# Fitting a helical minibinder to a DUF2247 protein

A surface that mixes tyrosines, prolines and acidic side chains poses an awkward chemical problem. Its rings offer nonpolar area to bury, but the neighboring hydroxyls and carboxylates need water or polar partners. A binder has to accommodate both within a small space.

The target here, a DUF2247 family protein from Priestia, presented such a surface to a 71-residue minibinder with two helices. All structures and binding outcomes below were computed, and none was measured in an experiment.

Target sequence: MDLAENYINQSLRRLKQSNLSCDWKTMYVGYKLHIIKEAEVTQYAVEFLATHPKCENASIIELTWGDRDMDYERVLKDIVQELYGGEPIESSSVWEYEKRKWRFSILCDLDAEHKHSPQTLLHRIAEVYADFSYPEEMERFIYYMPPKENTELLDSEEENIVRLIRFFHQFLQKEQRDLDHI

Starting binder: MTPEEREAALEALRRALEEQLAVIFEERRRKVRAAAKELERGGPAGRERVERRLRAIDAKEEEAVERVRAL

Predicted complex (target, then binder):
Amino acid sequence: MDLAENYINQSLRRLKQSNLSCDWKTMYVGYKLHIIKEAEVTQYAVEFLATHPKCENASIIELTWGDRDMDYERVLKDIVQELYGGEPIESSSVWEYEKRKWRFSILCDLDAEHKHSPQTLLHRIAEVYADFSYPEEMERFIYYMPPKENTELLDSEEENIVRLIRFFHQFLQKEQRDLDHI
Amino acid sequence: MTPEEREAALEALRRALEEQLAVIFEERRRKVRAAAKELERGGPAGRERVERRLRAIDAKEEEAVERVRAL
């Protein structure tokens, strides 16, 4: 309910539709950010075991049971410790990278959903900006943030919308290139 | 547009931007506070998370206002 109220359902599906790599670090970070819920974690565990039949990790197997009383955060932490030698620490480079994957998948989905409504798209992008703690790299296309130069300040409303959408698409192209894909 | 008209338009727009920022960030505070009752049920850690969110909002608003004033 905290960060991703508008994206809670089907977050894992959106990530996969963006062709981004997804592993247990991705799942841990997504869960800690409240972008995915227990059902999606259990779904991922089921799919993981189906594609890794030799896996004997007790924590991954336990996740498939879907026990409502299970401490999913601790079980996920144990998995990432067992597989990768430690969990992503908040603000670490690994944490920030996985957070960028979730952010990118959400923004791509918004771009597709609001293709014909640029003003609505810009408002939804600004919500993601706030939900992800105001990342500086998004600032240039946030409709309420001041432009860098006075010359942009006098653009018409329509010219401003076009410019911000252009910056947003350039940002998505850069993220597409910079993030690991399947 | 004359230089004088341009400067007047810029000043009017700066004022409008500051007013819009105040509305935007106050609405964001309202959303965080509305969610806070549920989060504070998590005890001191939940309260700290809410306070951190509110401080981040305040800091970003201050930054944005300073940039508008510098335009």

In the starting model, Leu21, Ile24 and Phe25 on the binder's first helix met a patch formed by target Tyr134, Tyr143 and Tyr144. The second helix ran past target Glu139, Met145 and Pro146. Each step made one mutation in the incumbent, the best design so far, and was compared with it.

## Step 1: I24R

The predicted effect of I24R on binding was strongly negative. Ile24, on the binder's first helix, had rested against target Tyr143 and Tyr144, and with arginine there the complex could not be modelled reliably. A long, charged side chain probably made a poor substitute for a compact hydrophobic one against these rings. The starting design remained the incumbent.

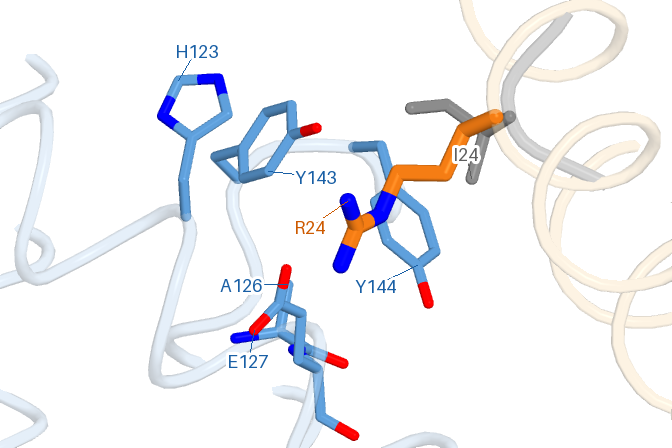
I24R overlaid on the earlier design's pose near target Tyr143 and Tyr144, with the old side chain in gray, the new one in orange and target residues in blue. Here and below, any dashes link polar atoms that lie close in one sampled model; the text goes by what most predictions agree on, which may be fewer bonds.

## Step 2: R28E

In the predictions, R28E appeared to boost binding. Arg28, on the first helix, had touched target Ala130 and formed a salt bridge with target Asp131. Glutamate kept the alanine contact but placed a negative charge beside the aspartate. Trading attraction for repulsion would normally be costly, so these contacts did not explain the gain. The variant became the incumbent, carrying Glu28 forward.

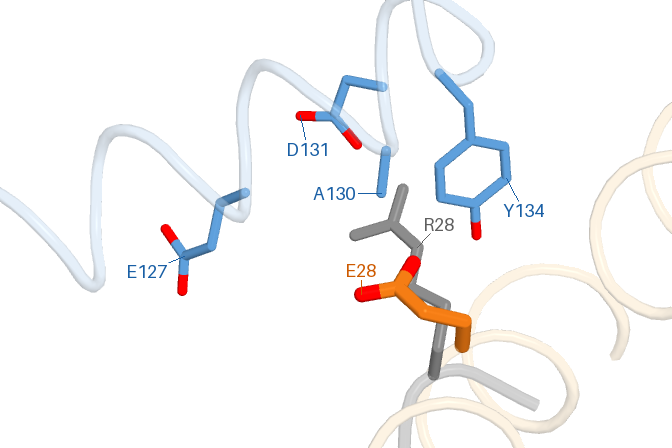
R28E with target Glu127, Ala130, Asp131 and Tyr134.

## Step 3: K60Y

K60Y left the design a far weaker predicted binder. In the incumbent, Lys60 on the second helix lay along target Tyr134 and Met145 while pairing its charge with target Glu139. The tyrosine variant had no dependable placement on the target. Its rigid ring could not supply the salt bridge and may also have been too bulky, and lysine stayed.

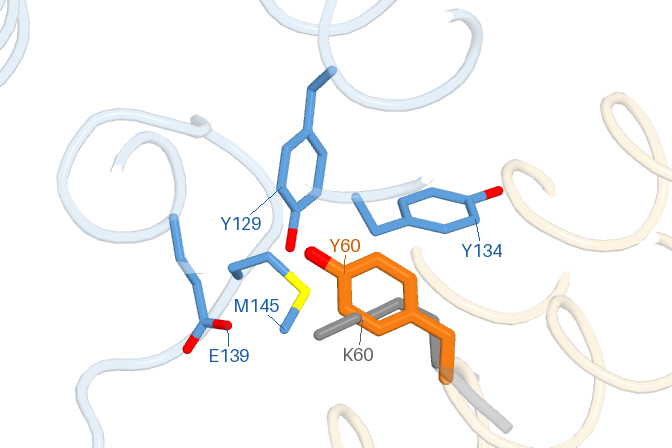
K60Y overlaid on the earlier design's pose, with target Tyr129, Tyr134, Glu139 and Met145.

## Step 4: I57P

The computed effect of I57P was severely negative. Binder Ile57 had leaned against target Tyr134 from the second helix, and the proline variant yielded no trustworthy model of the complex. Proline lacks the backbone hydrogen needed for helical hydrogen bonding, so it may have distorted the helix as well as removing a hydrophobic contact. The mutation was dropped.

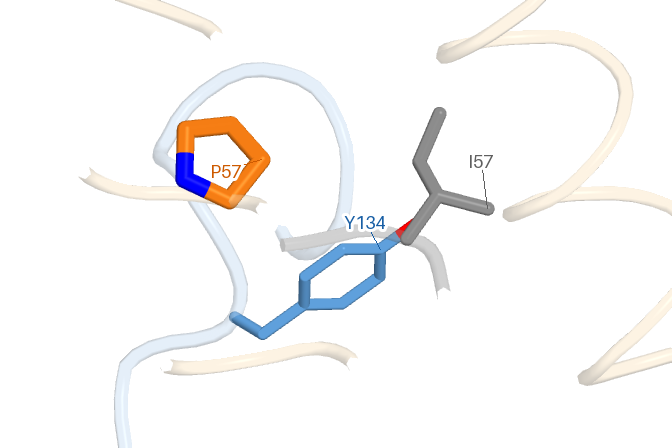
I57P overlaid on the earlier design's pose, beside target Tyr134.

## Step 5: F25V

As modelled, F25V appeared to compromise binding badly. Phe25 had reached from the first helix to both Tyr134 and Tyr144 of the target, whereas valine made no consistent contact. Binder Gln20 picked up contacts with target Tyr143 and Tyr144, but these evidently did not compensate. Valine was probably too short to span the two rings, and the incumbent kept phenylalanine.

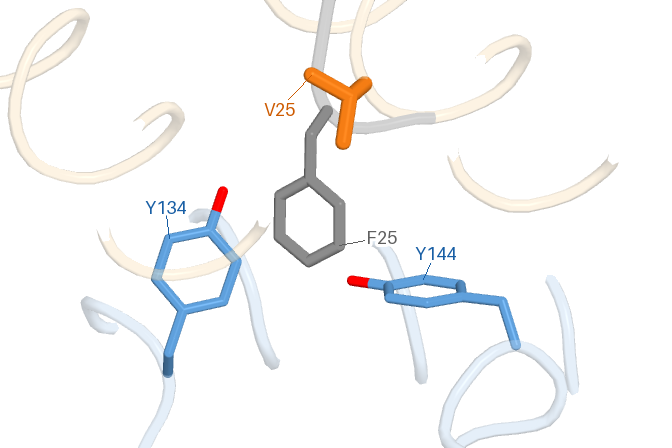
F25V with target Tyr134 and Tyr144.

## Step 6: R52L

R52L left the design about as good a binder in the predictions. Arg52, on the second helix, had formed a salt bridge with target Glu90, and leucine found no lasting partner. The bridge seemed to contribute little, as often happens when water competes for both charges. With no gain, the incumbent stood.

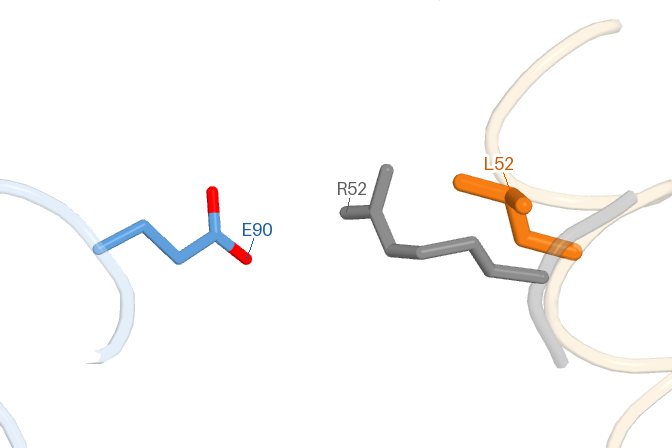
R52L beside target Glu90.

## Step 7: R49K

The expected effect of R49K on binding was neutral. Arg49, on the second helix, had no persistent contact with the target, and lysine only grazed target Lys32 and His34. Exchanging one flexible cation for another at the margin of the site probably changed little. The mutation was not kept.

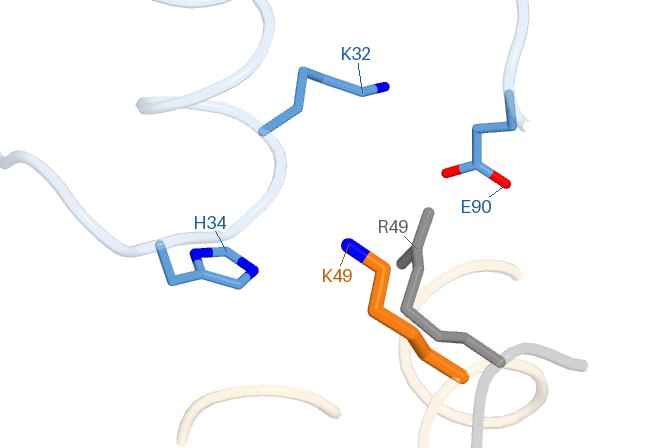
R49K with target Lys32, His34 and Glu90.

## Step 8: A35L

In the computed comparison, A35L appeared to be neutral. Neither alanine nor leucine at this first-helix position engaged the target consistently. The added hydrophobic surface presumably had nothing to bury itself against, and Ala35 stayed.

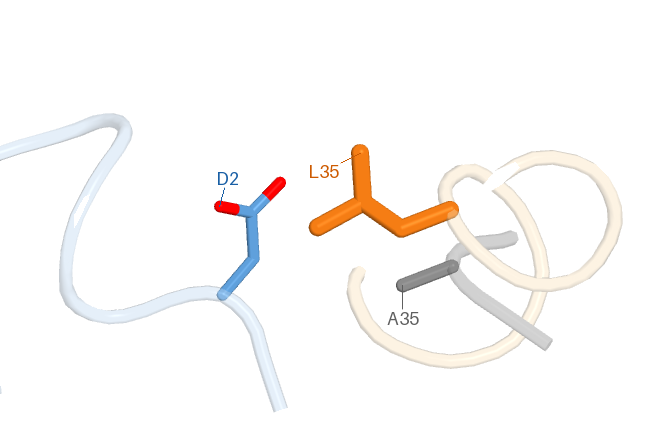
A35L with target Asp2.

## Step 9: E28N

E28N left predicted binding about where it was. Asparagine gave up the binder's contact with target Ala130, removed the like charge near Asp131 and formed a hydrogen bond to target Tyr134. These changes may have offset one another, or the repulsion may never have cost much. The incumbent retained Glu28.

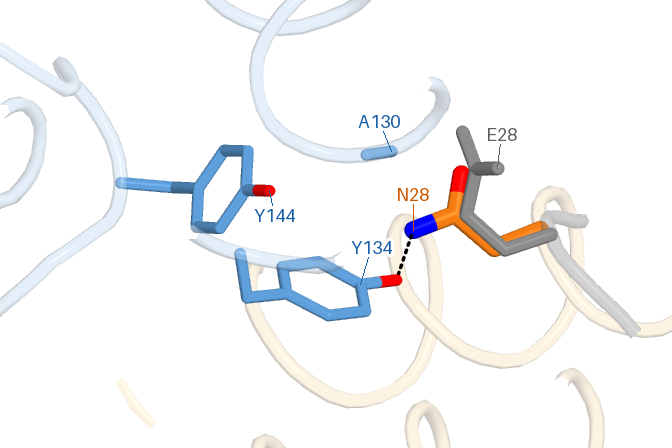
E28N with target Ala130, Tyr134 and Tyr144.

## Step 10: E28M

The modelled effect of E28M was negative. Methionine settled against target Tyr144 in place of Ala130, and contacts disappeared elsewhere. Binder Phe25 and Ile57 both lost target Tyr134, and binder Arg52 lost its bridge to Glu90.

The new hydrophobic contact may have drawn the binder into a less favorable position, and Glu28 was kept. Glutamate had outranked both arginine and methionine and roughly tied with asparagine, suggesting that a shorter polar side chain suited this spot.

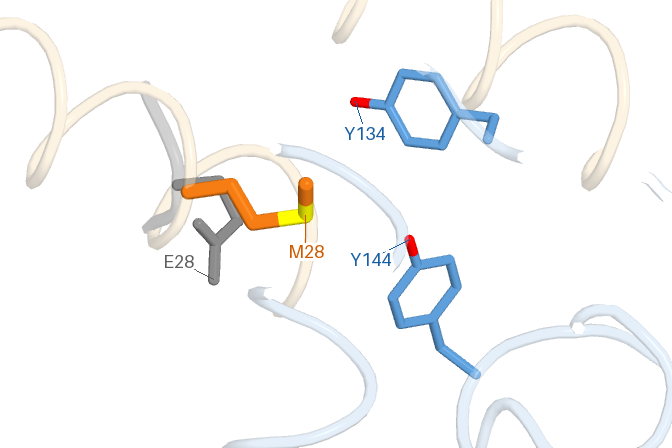
E28M with target Tyr134 and Tyr144, with the old binder overlaid on the new pose.

## Step 11: Q20M

By prediction, Q20M appeared to make little difference. Gln20, on the first helix, had only brushed target Tyr143. Methionine made a fuller contact with target Tyr144, but binder Val68 lost touch with target Pro146. The gain and loss may have cancelled, and the incumbent was unchanged.

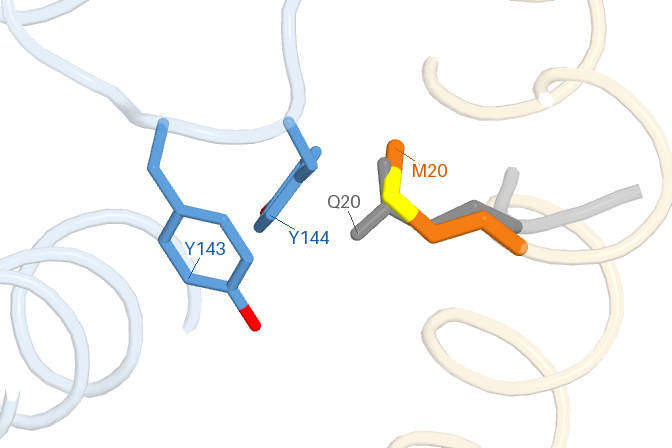
Q20M beside target Tyr143 and Tyr144.

## Step 12: K60L

K60L left the design a weaker binder in the computations. Leucine preserved the contacts with target Tyr134 and Met145 and added Tyr129, but gave up the salt bridge to Glu139.

The rest of the interface shifted too. Binder Ala64 gained target Pro146, and binder Leu71 gained Pro147 and Glu149. Meanwhile, the binder's Phe25 lost Tyr134, its Arg52 lost Glu90, and its Arg67 lost a hydrogen bond to the Pro146 backbone. Extra nonpolar contact apparently could not repay those losses, so the mutation was discarded.

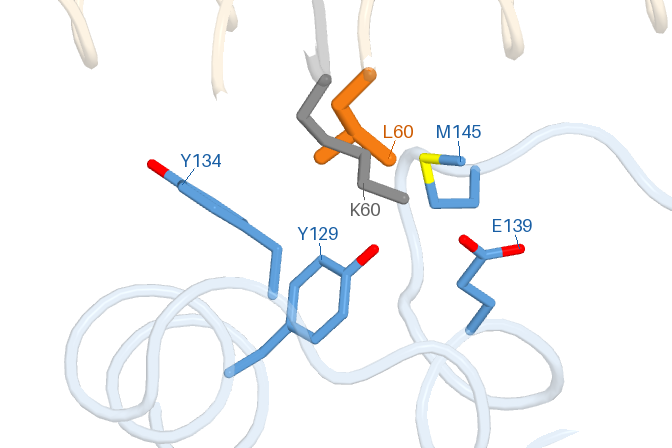
K60L among target Tyr129, Tyr134, Glu139 and Met145.

## Step 13: K60R

The predicted effect of K60R was negative. Arginine kept lysine's contacts with target Tyr134 and Met145 and its bridge to Glu139, and added hydrogen bonds to target Tyr129 and the Tyr134 backbone. The contacts alone did not account for the decline.

Since tyrosine, leucine and arginine all fell short, the position may have needed both lysine's positive charge and its slender shape. Lys60 stayed in the incumbent.

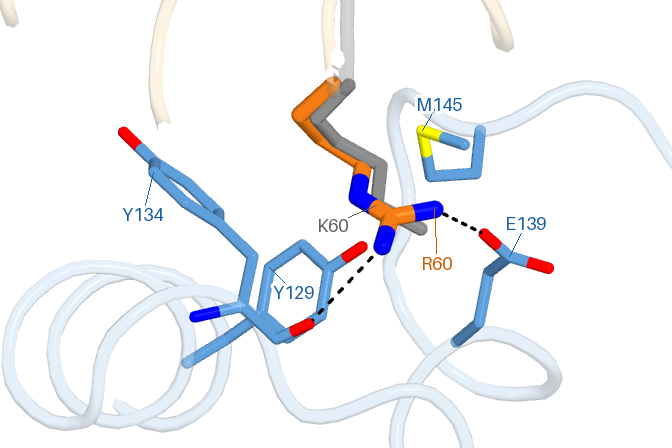
R60 of the K60R variant among target Tyr129, Tyr134, Glu139 and Met145.

## Step 14: L17W

According to the models, L17W appeared to strengthen binding. Leu17, on the first helix, had made no sustained contact with the target. Tryptophan reached target Pro146 and Leu153 and formed a hydrogen bond to the backbone of target Tyr144.

The indole ring offers a broad nonpolar face together with an NH donor, a combination that probably suited a loop presenting both hydrophobic side chains and an available backbone carbonyl. This variant became the incumbent, with Trp17 joining Glu28.

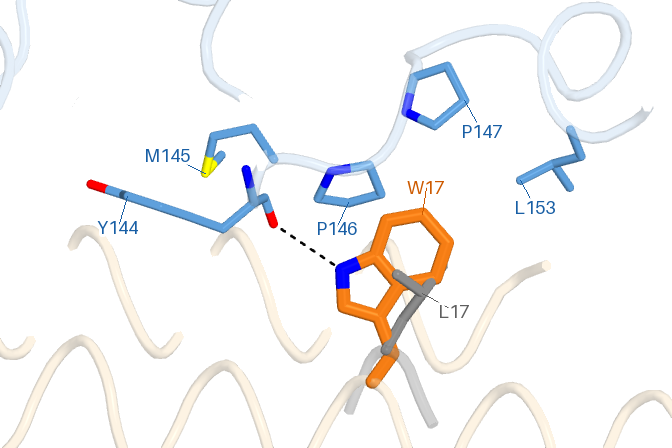
L17W with target Tyr144, Met145, Pro146, Pro147 and Leu153.

## Step 15: L71I

L71I left the design an equally good predicted binder, or close to it. The binder's last residue, just beyond the second helix, touched target Leu153 as either leucine or isoleucine. A chain end may have enough freedom to accommodate either branching pattern. Leu71 was retained.

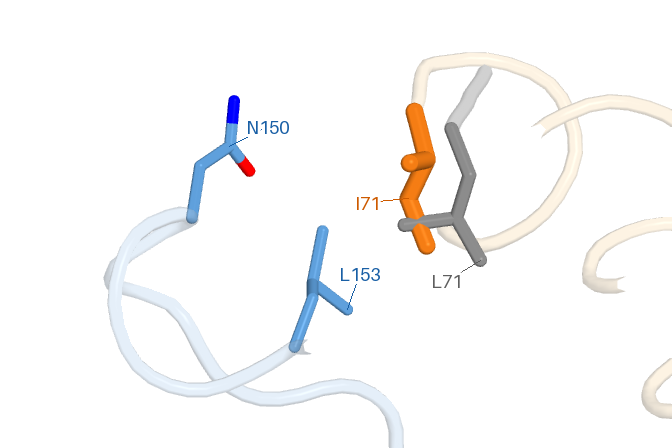
L71I near target Asn150 and Leu153.

## Step 16: V68L

The computed effect of V68L was neutral. Like valine, leucine sat against target Pro146 from the end of the second helix, while binder Leu71 gained contacts with target Pro147, Glu149 and Asn150. These additions at the binder's tip may have been too exposed to matter, and the incumbent stood.

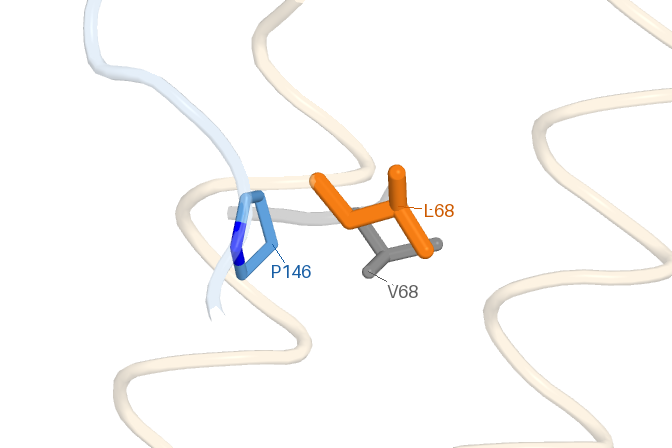
V68L beside target Pro146.

## The design with R28E and L17W

The best design in the series came from step 14. It carried R28E and L17W, ranked far above the start in predicted binding, and had a confidently modelled interface.

Final binder: MTPEEREAALEALRRAWEEQLAVIFEEERRKVRAAAKELERGGPAGRERVERRLRAIDAKEEEAVERVRAL

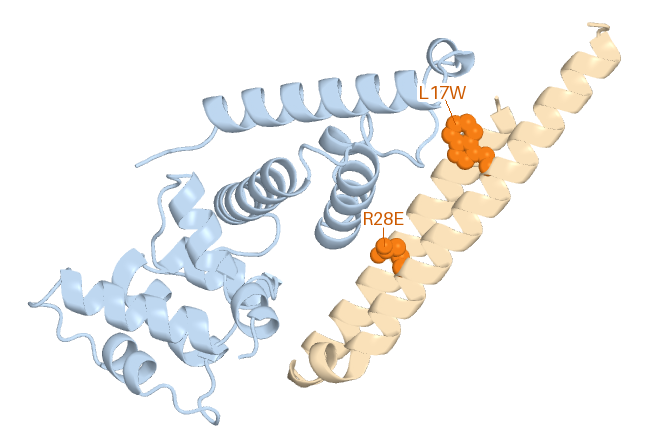
The whole final complex, with the target in pale blue, the binder in pale orange and the side chains changed by L17W and R28E as orange spheres.

## What this target wants from a binder

The predictions favored hydrophobic coverage of the target's tyrosines, with binder Ile24 against Tyr143 and Tyr144, a large ring at position 25 spanning Tyr134 and Tyr144, and a helix-compatible residue such as Ile57 against Tyr134. They also favored tryptophan at binder position 17, which extended that coverage to target Pro146 and Leu153 and added a backbone hydrogen bond.

Among the binder's polar positions, the models preferred lysine at 60, paired with target Glu139, over every replacement tried, and glutamate or asparagine at 28. Binder Leu21 and Ala64 supplied further nonpolar contacts, while Lys31 and Arg67 bridged to target Glu127 and Glu139, respectively, though none of these was varied.

The predictions argued against arginine at binder position 24, a small side chain at 25, arginine or methionine at 28, and proline at 57. They were indifferent to the substitutions tried at 20, 35, 49, 52, 68 and 71. Extra contacts alone did not reliably help, and the favored design reached new target surface while keeping its hold on the tyrosines.